# Sequence changes in a minibinder against a DUF7007 domain-containing protein

The target was a DUF7007 domain-containing protein from Alphaproteobacteria.

Target sequence: MHTPWGSAQHSTTYAEGIEFHSTASHGGFKLSADRNRIVHPLLRADDAFYEEDCAWAAMALTFPELFTSFEKRCASETLKDWEPDAWEAIFATVLAHGESHVKDRRAFELEHASDWIVISALRSDHHPGMTEVIATRAGRRDHGGEERRFLVPSPEYEAGRFGFVIDEARHAAYDGPSSFASWTGRAAA

Starting binder sequence: MDKLIRLRIRSKQDEKELREFLEAYPDNYSYAYFNEPKGIAEVNIKPDASRFFRRPLMPYAKRIR

Here is the predicted structure of the unmutated complex.
């Protein structure tokens, strides 16, 4: 029993053409072709595999009779958080702020597109009372993206849901000795 | 060896849904007890219980102090 996650060690049949496969490290649903055609196009996987962390939620939406009320509620929350575009299209609705992790992150990134957002922070070894931070534009962790360091007063520093927002008028750019043990080493790697 | 976990039950609806869920997956646990006055369910998870069974329970897991 081959899956994208390795050979299945245990399998459970939920219905004809709907099976769950567990591997050593992961697991998920596998649908027959007939079952897979029923899945809404915005959620349908070409290989008919639906992994156990997120994609599985499409199974509870598509075949609700096979799942408990608890699982259907968990699936709805999963889809709202991680597939908001599909959810909104399927149910002809708009998710509000706080209802979707992905939408909230997108809104934050758009609002702060030109801002330096902290992605790493340590108390400064060199400036008592200060926190040394590494920031990127919009908090993006893209390869090749520009990183800058800042000093933030430690009482002011508070990690936000998507990162602390630098105010360049109040938070000094910092090019002195690094408190990050691997700052230079990570740049070389 | 089975592992006892404690789950916080925040409402009567949560309890009903958790009972239904446990009844649908009887091979993953050996014992379940609902302490309704304290709003806690105790579930004895088998060592071979699937990750798919365990994962939805994590939001209810009580932080023990």
């Amino acid at each position: 029993m081959h899956t994208p996650w390795g050979s299945a060690q245990h399998s459970t049949t939920y219905a004809e053409g709907i099976e769950f496969h567990s591997t050593a490290s992961h697991g998920g649903f596998k649908l027959s072709a007939d079952r897979n055609r029923i899945v809404h196009p915005l959620l349908r996987a070409d290989d008919a595999f639906y992994e156990e962390d997120c994609a599985w939620a499409a199974m509870a939406l598509t075949f609700p009779e096979l799942f408990t009320s608890f699982e259907k509620r968990c699936a709805s929350e999963t889809l709202k958080d991680w597939e908001p575009d599909a959810w909104e299209a399927i149910f002809a609705t708009v998710l509000a702020h706080g209802e979707s992790h992905v939408k909230d992150r997108r809104a934050f990134e758009l609002e702060h597109a030109s801002d330096w957002i902290v992605i790493s922070a340590l108390r400064s070894d060199h400036h008592p009372g200060m926190t040394e931070v590494i920031a990127t534009r919009a908090g993006r962790r893209d390869h090749g993206g520009e990183e800058r360091r800042f000093l933030v007063p430690s009482p002011e520093y508070e990690a936000g849901r998507f990162g602390f927002v630098i105010d360049e008028a109040r938070h000094a750019a910092y090019d002195g000795p690094s408190s990050f043990a691997s700052w230079t080493g990570r740049a070389a790697a | 060896m089975d592992k006892l976990i404690r789950l916080r039950i925040r409402s009567k609806q949560d309890e009903k849904e958790l009972r239904e869920f446990l009844e649908a997956y009887p091979d993953n646990y050996s014992y379940a007890y609902f302490n309704e006055p304290k709003g806690i369910a105790e579930v004895n998870i088998k060592p071979d219980a699937s990750r798919f069974f365990r994962r939805p329970l994590m939001p209810y897991a009580k932080r023990i102090r």

All structures and effects on binding were a model's predictions, presumably reasonable but never measured.

## Round 1: E17I and L57F

With E17I and L57F, predicted affinity fell sharply. In the starting binder, E17 on helix 1 had rested against target F70 and formed a salt bridge with target R73, while L57 on helix 2 only grazed F70. The variant could not be placed reliably. Losing the charge pair was a plausible cost, but the two changes could not be separated.

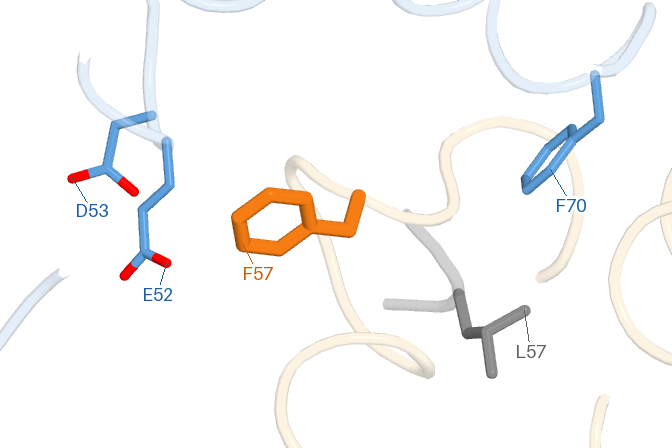
Binder L57F overlaid on the earlier pose near target E52, D53 and F70, with the old side chain gray, the new one orange and target residues blue. Throughout, dashed lines are the polar contacts of just the one model drawn; only those that persist from model to model count as bonds in the text.

## Round 2: E17Q and Y25F

Given E17Q and Y25F, the binder was expected to bind far worse. Its loop residue Y25 had hydrogen-bonded to target Y14 and E71. Both changes roughly preserved shape while removing a charge or a hydroxyl, suggesting that at least one of those polar features mattered, though no dependable pose emerged.

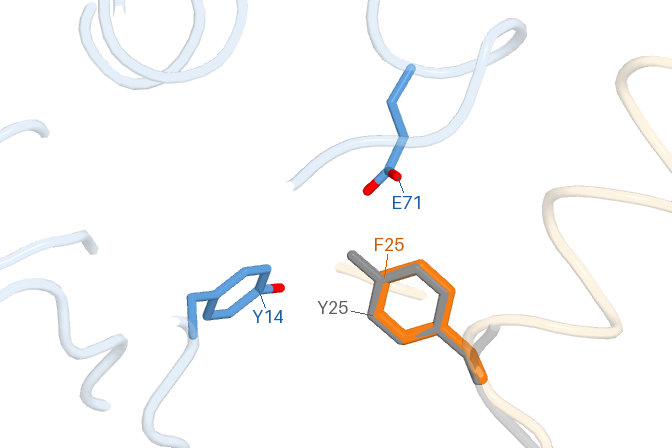
Binder Y25F overlaid on the earlier pose near target Y14 and E71.

## Round 3: E20L and F52Y

Per the model, E20L with F52Y greatly lowered affinity. Binder E20 on helix 1 had touched target T68 and hydrogen-bonded to S69. Binder F52 on helix 2 had nestled among target F20, F29, E52 and W56. Leucine's side chain cannot hydrogen-bond, and tyrosine's hydroxyl may have suited the largely aromatic pocket poorly, but the variant's placement was too uncertain to tell.

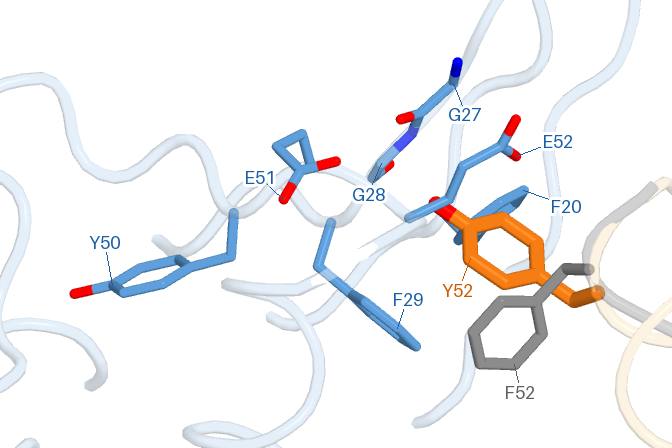
Binder F52Y overlaid on the earlier pose near target F20, F29 and E52.

## Round 4: R51Q and F52Y

Judged against the parent sequence, R51Q with F52Y gave much weaker predicted binding. Binder R51 on helix 2 had paired with target E52 and hydrogen-bonded to the backbone of target T23, A24 and H26. No reliable complex was found. The shorter, neutral glutamine, the added hydroxyl or both could have been responsible.

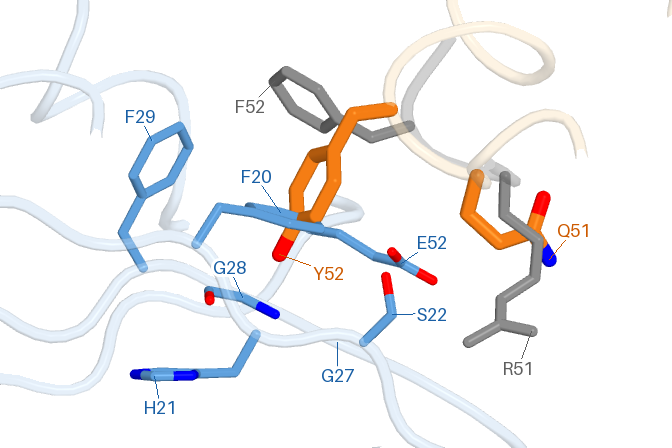
Binder R51Q and F52Y overlaid on the earlier pose near target F20, S22, F29 and E52.

## Round 5: P56L

The P56L change seemed to help predicted binding. Proline, in binder helix 2, had leaned on target F70, whereas leucine reached target W56 and C74. Binder R51 also gained a hydrogen bond to target H26. A larger nonpolar side chain probably filled this patch better, and removing proline may have steadied the helix. This variant became the parent sequence.

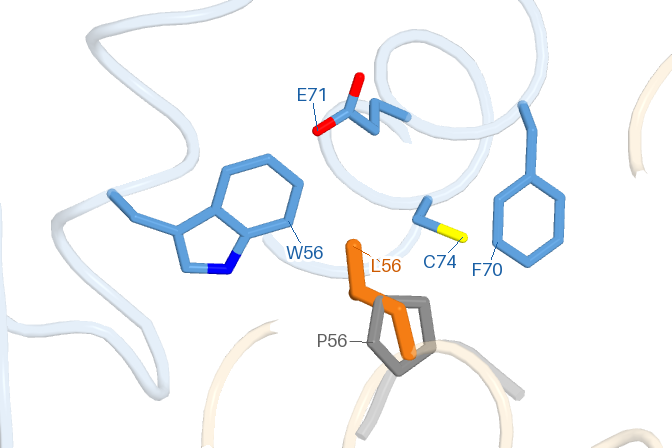
Binder P56L with target W56, F70, E71 and C74.

## Round 6: E17K and Y60T

With E17K and Y60T, computed affinity dropped steeply. Binder E17 and Y60, the latter on helix 2, had each contacted target F70 and R73. Lysine presumably faced repulsion from R73, and threonine lacked tyrosine's ring and reach. The model found no trustworthy pose, and neither change could be singled out.

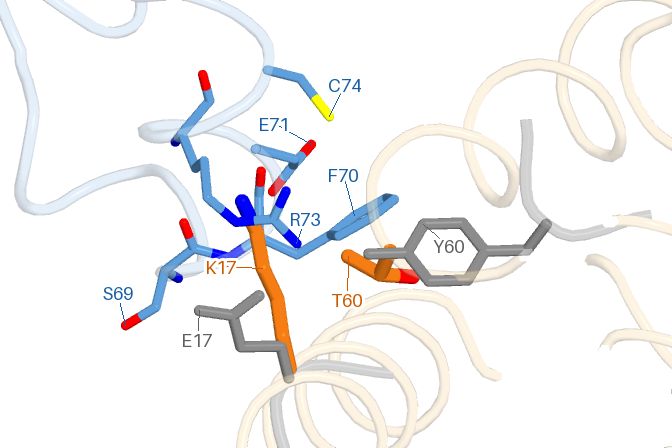
Binder E17K and Y60T overlaid on the earlier pose near target F70 and R73.

## Round 7: R51K

Given R51K, the binder was predicted to bind worse. In the parent sequence, R51 had formed salt bridges with target E52 and D53 and a hydrogen bond to H26. Lysine made only a hydrogen bond to the backbone of target S25, and binder R55 lost its bond to the backbone of target D53. Positive charge alone seemed insufficient, perhaps because arginine's broad tip can engage several partners at once.

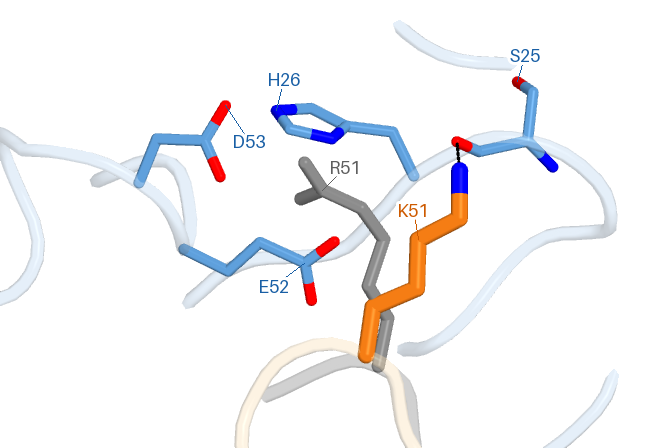
Binder R51K with target S25, H26, E52 and D53.

## Round 8: E20K

Per the model, E20K reduced affinity severely. Binder E20 had lain against target T68 and hydrogen-bonded to the backbone of S69, while the variant had no convincing placement. Target S69 sits at the start of a helix, where exposed backbone amides tend to favor negative charge, so lysine may have been unwelcome.

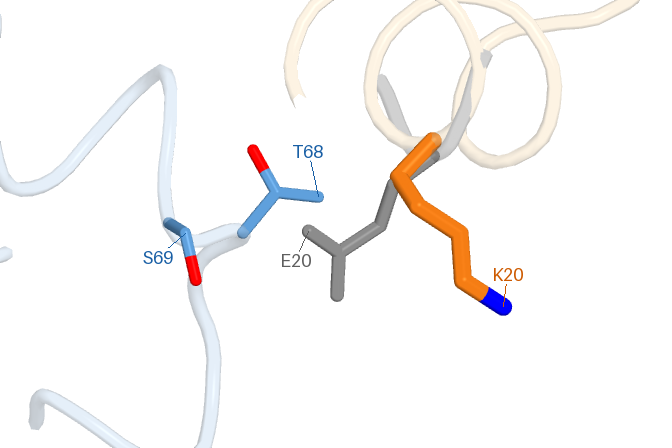
Binder E20K with target T68 and S69.

## Round 9: F52K

Compared with the parent sequence, F52K greatly diminished modelled binding. The binder's phenylalanine had fitted against target F20, E52 and W56. The variant's pose was unresolved, but putting a charged amine among aromatic rings probably carried a heavy cost in shedding water.

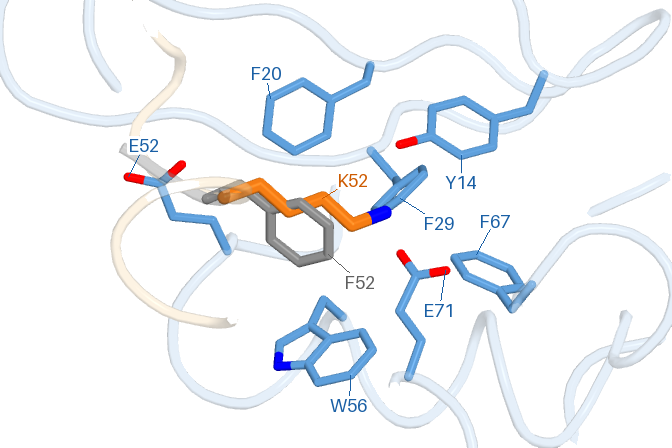
Binder F52K overlaid on the earlier pose near target F20, F29, W56 and F67.

## Round 10: L56I and Y60F

Together, L56I and Y60F seemed to hurt predicted binding badly. Binder I56 kept target W56 but exchanged C74 for F70. Binder F60 stayed on target F70 but, lacking a hydroxyl, lost the hydrogen bond to R73. Elsewhere, target F70 gained contact with binder P59 and lost it with binder F21, and binder R55 lost its bond to the target D53 backbone. Either change could have contributed.

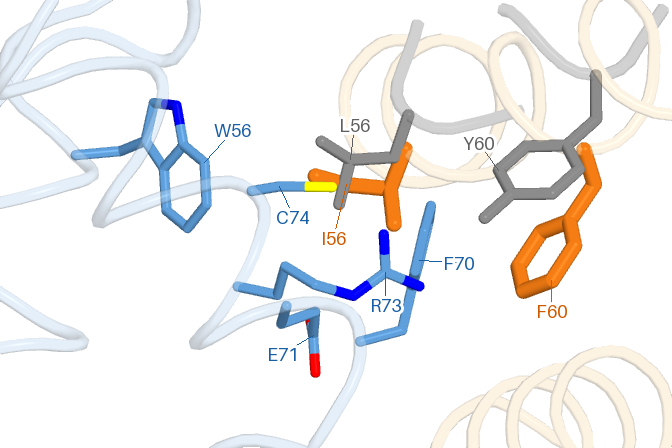
Binder L56I and Y60F with target W56, F70, R73 and C74.

## Round 11: E20R

With E20R, expected affinity decreased. Arginine only brushed target T68 and lost the bond to S69, while binder R51 shifted toward target A24 and S25, giving up its salt bridge with target E52. The penalty was milder than with lysine, but again suggested that positive charge suited this position poorly.

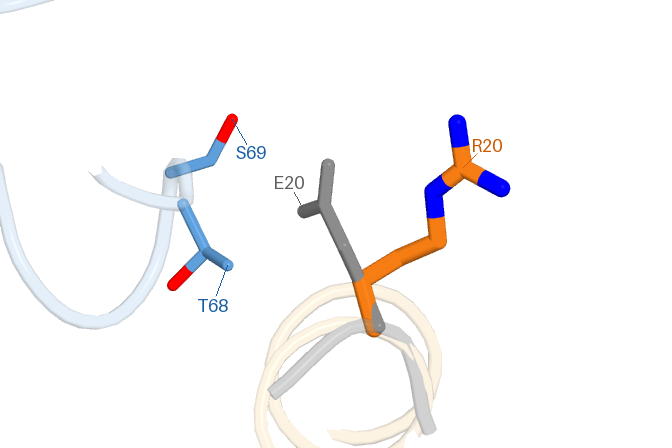
Binder E20R with target T68 and S69.

## Round 12: L56V

Given L56V, the binder was computed to bind far more weakly. Valine touched only target F70, giving up leucine's contacts with target W56 and C74. Like the original proline, it appeared too short to reach the tryptophan.

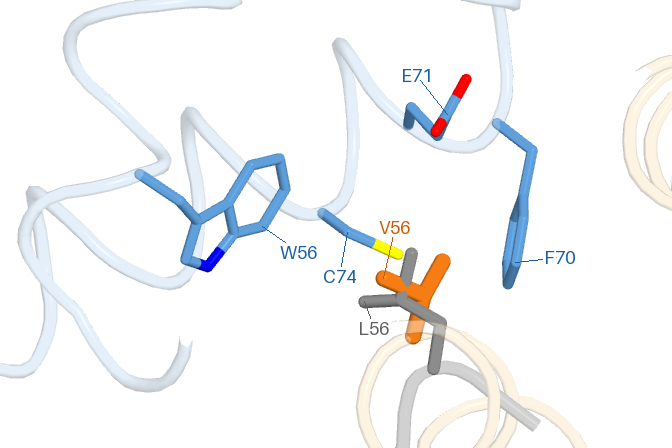
Binder L56V with target W56, F70 and C74.

## Round 13: D14I

Per the model, D14I boosted affinity. Aspartate, on binder helix 1, had scarcely reached target R73, whereas isoleucine settled against it, plausibly along the arginine's nonpolar stem. Binder R51 rearranged to hydrogen-bond with target S22 and the backbone of T23 and H26. Binder E20 lost its contacts with target T68 and S69, suggesting that these were dispensable here. D14I joined P56L in the parent sequence.

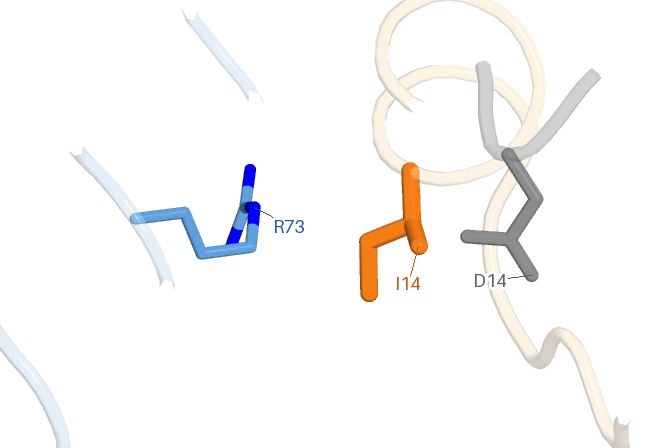
Binder D14I with target R73.

## Round 14: L56I and P59D

Judged against the parent sequence, L56I with P59D improved predicted binding. Binder I56 retained target W56 and E71 and traded C74 for F70. On binder helix 2, P59 had made no lasting contact, and D59 only skimmed target D53. Binder F52 gained target F29, while binder L57 lost target F70.

These contacts did not clearly explain the gain. Removing another proline may have relaxed the helix, and the contrast with round 10 suggested that isoleucine's value depended on the surrounding sequence. Both changes were carried forward.

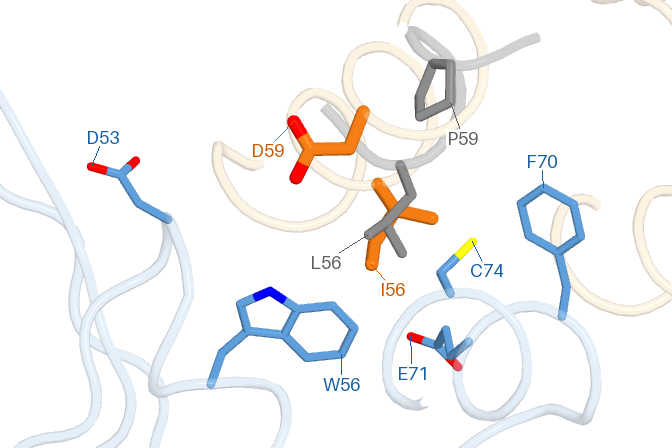
Binder L56I and P59D with target D53, W56, F70 and E71.

## Round 15: F21Y and D48N

The F21Y and D48N changes seemed to do little to predicted binding. On binder helix 1, Y21 kept target F70 and E71 and added T68, but binder Y25 lost its hold on target Y14 and E71. Binder loop position 48 made no steady contact before or after. Neither change was kept.

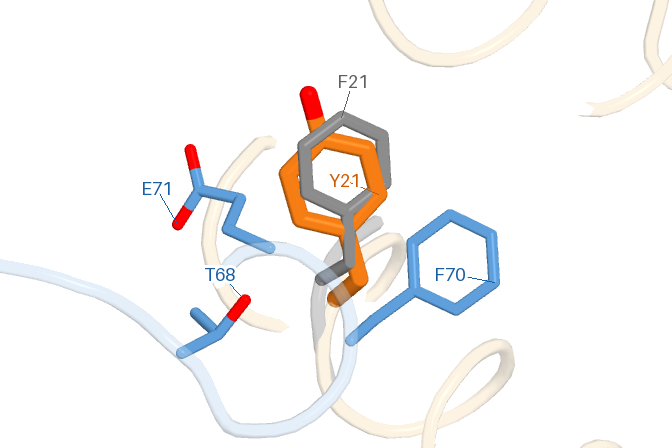
Binder F21Y with target T68, F70 and E71.

## Round 16: F21Y

With F21Y alone, modelled affinity stayed about the same. Tyrosine again added target T68 while binder Y25 lost its contacts, so that exchange did not require D48N. Binder R55 also gained a salt bridge with target E52. The gains and losses may have cancelled, and the parent sequence was retained.

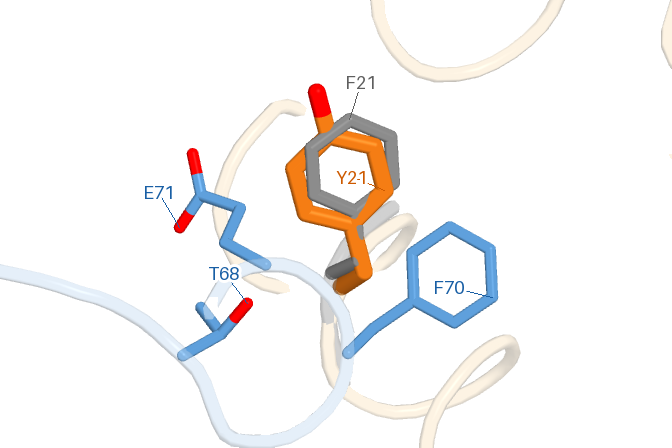
Binder F21Y beside target T68, F70 and E71.

## The final design

The best design came from round 14. It differed from the start by D14I, P56I and P59D, and was predicted to bind far better, with a confidently modelled interface.

Final binder sequence: MDKLIRLRIRSKQIEKELREFLEAYPDNYSYAYFNEPKGIAEVNIKPDASRFFRRILMDYAKRIR

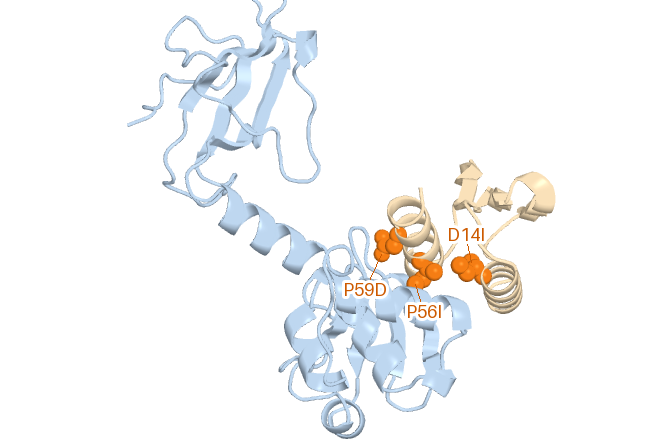
The final complex, with the target pale blue, the binder pale orange and side chains that differ from the start as orange spheres.

## What the predictions favored

The predictions favored a nonpolar core, with binder F52 among target F20, F29, W56 and F67, and a side chain at binder position 56 long enough to reach target W56. Leucine served there, as did isoleucine alongside I14, D59 and Y60. Binder L18, F21 and Y60 gathered around target F70, and position 21 also tolerated tyrosine. Isoleucine was preferred to aspartate at binder position 14, against target R73.

Around that core, the favored design paired binder E17 with target R73, binder R55 with target D53 and binder R63 with target D81, though positions 55 and 63 were never varied. Arginine at binder position 51 tied target E52 to the loop around S25 and H26. Binder Y25 hydrogen-bonded to target Y14 and E71, although those bonds could be lost without net cost alongside F21Y.

Among single changes to the binder, the predictions disfavored positive charge at position 20, lysine at 51 or 52, and proline or valine at 56. Replacing E17 or Y60, or introducing Y25F, F52Y or L57F, also fared poorly, but these were tried only in pairs, so their individual costs remained uncertain.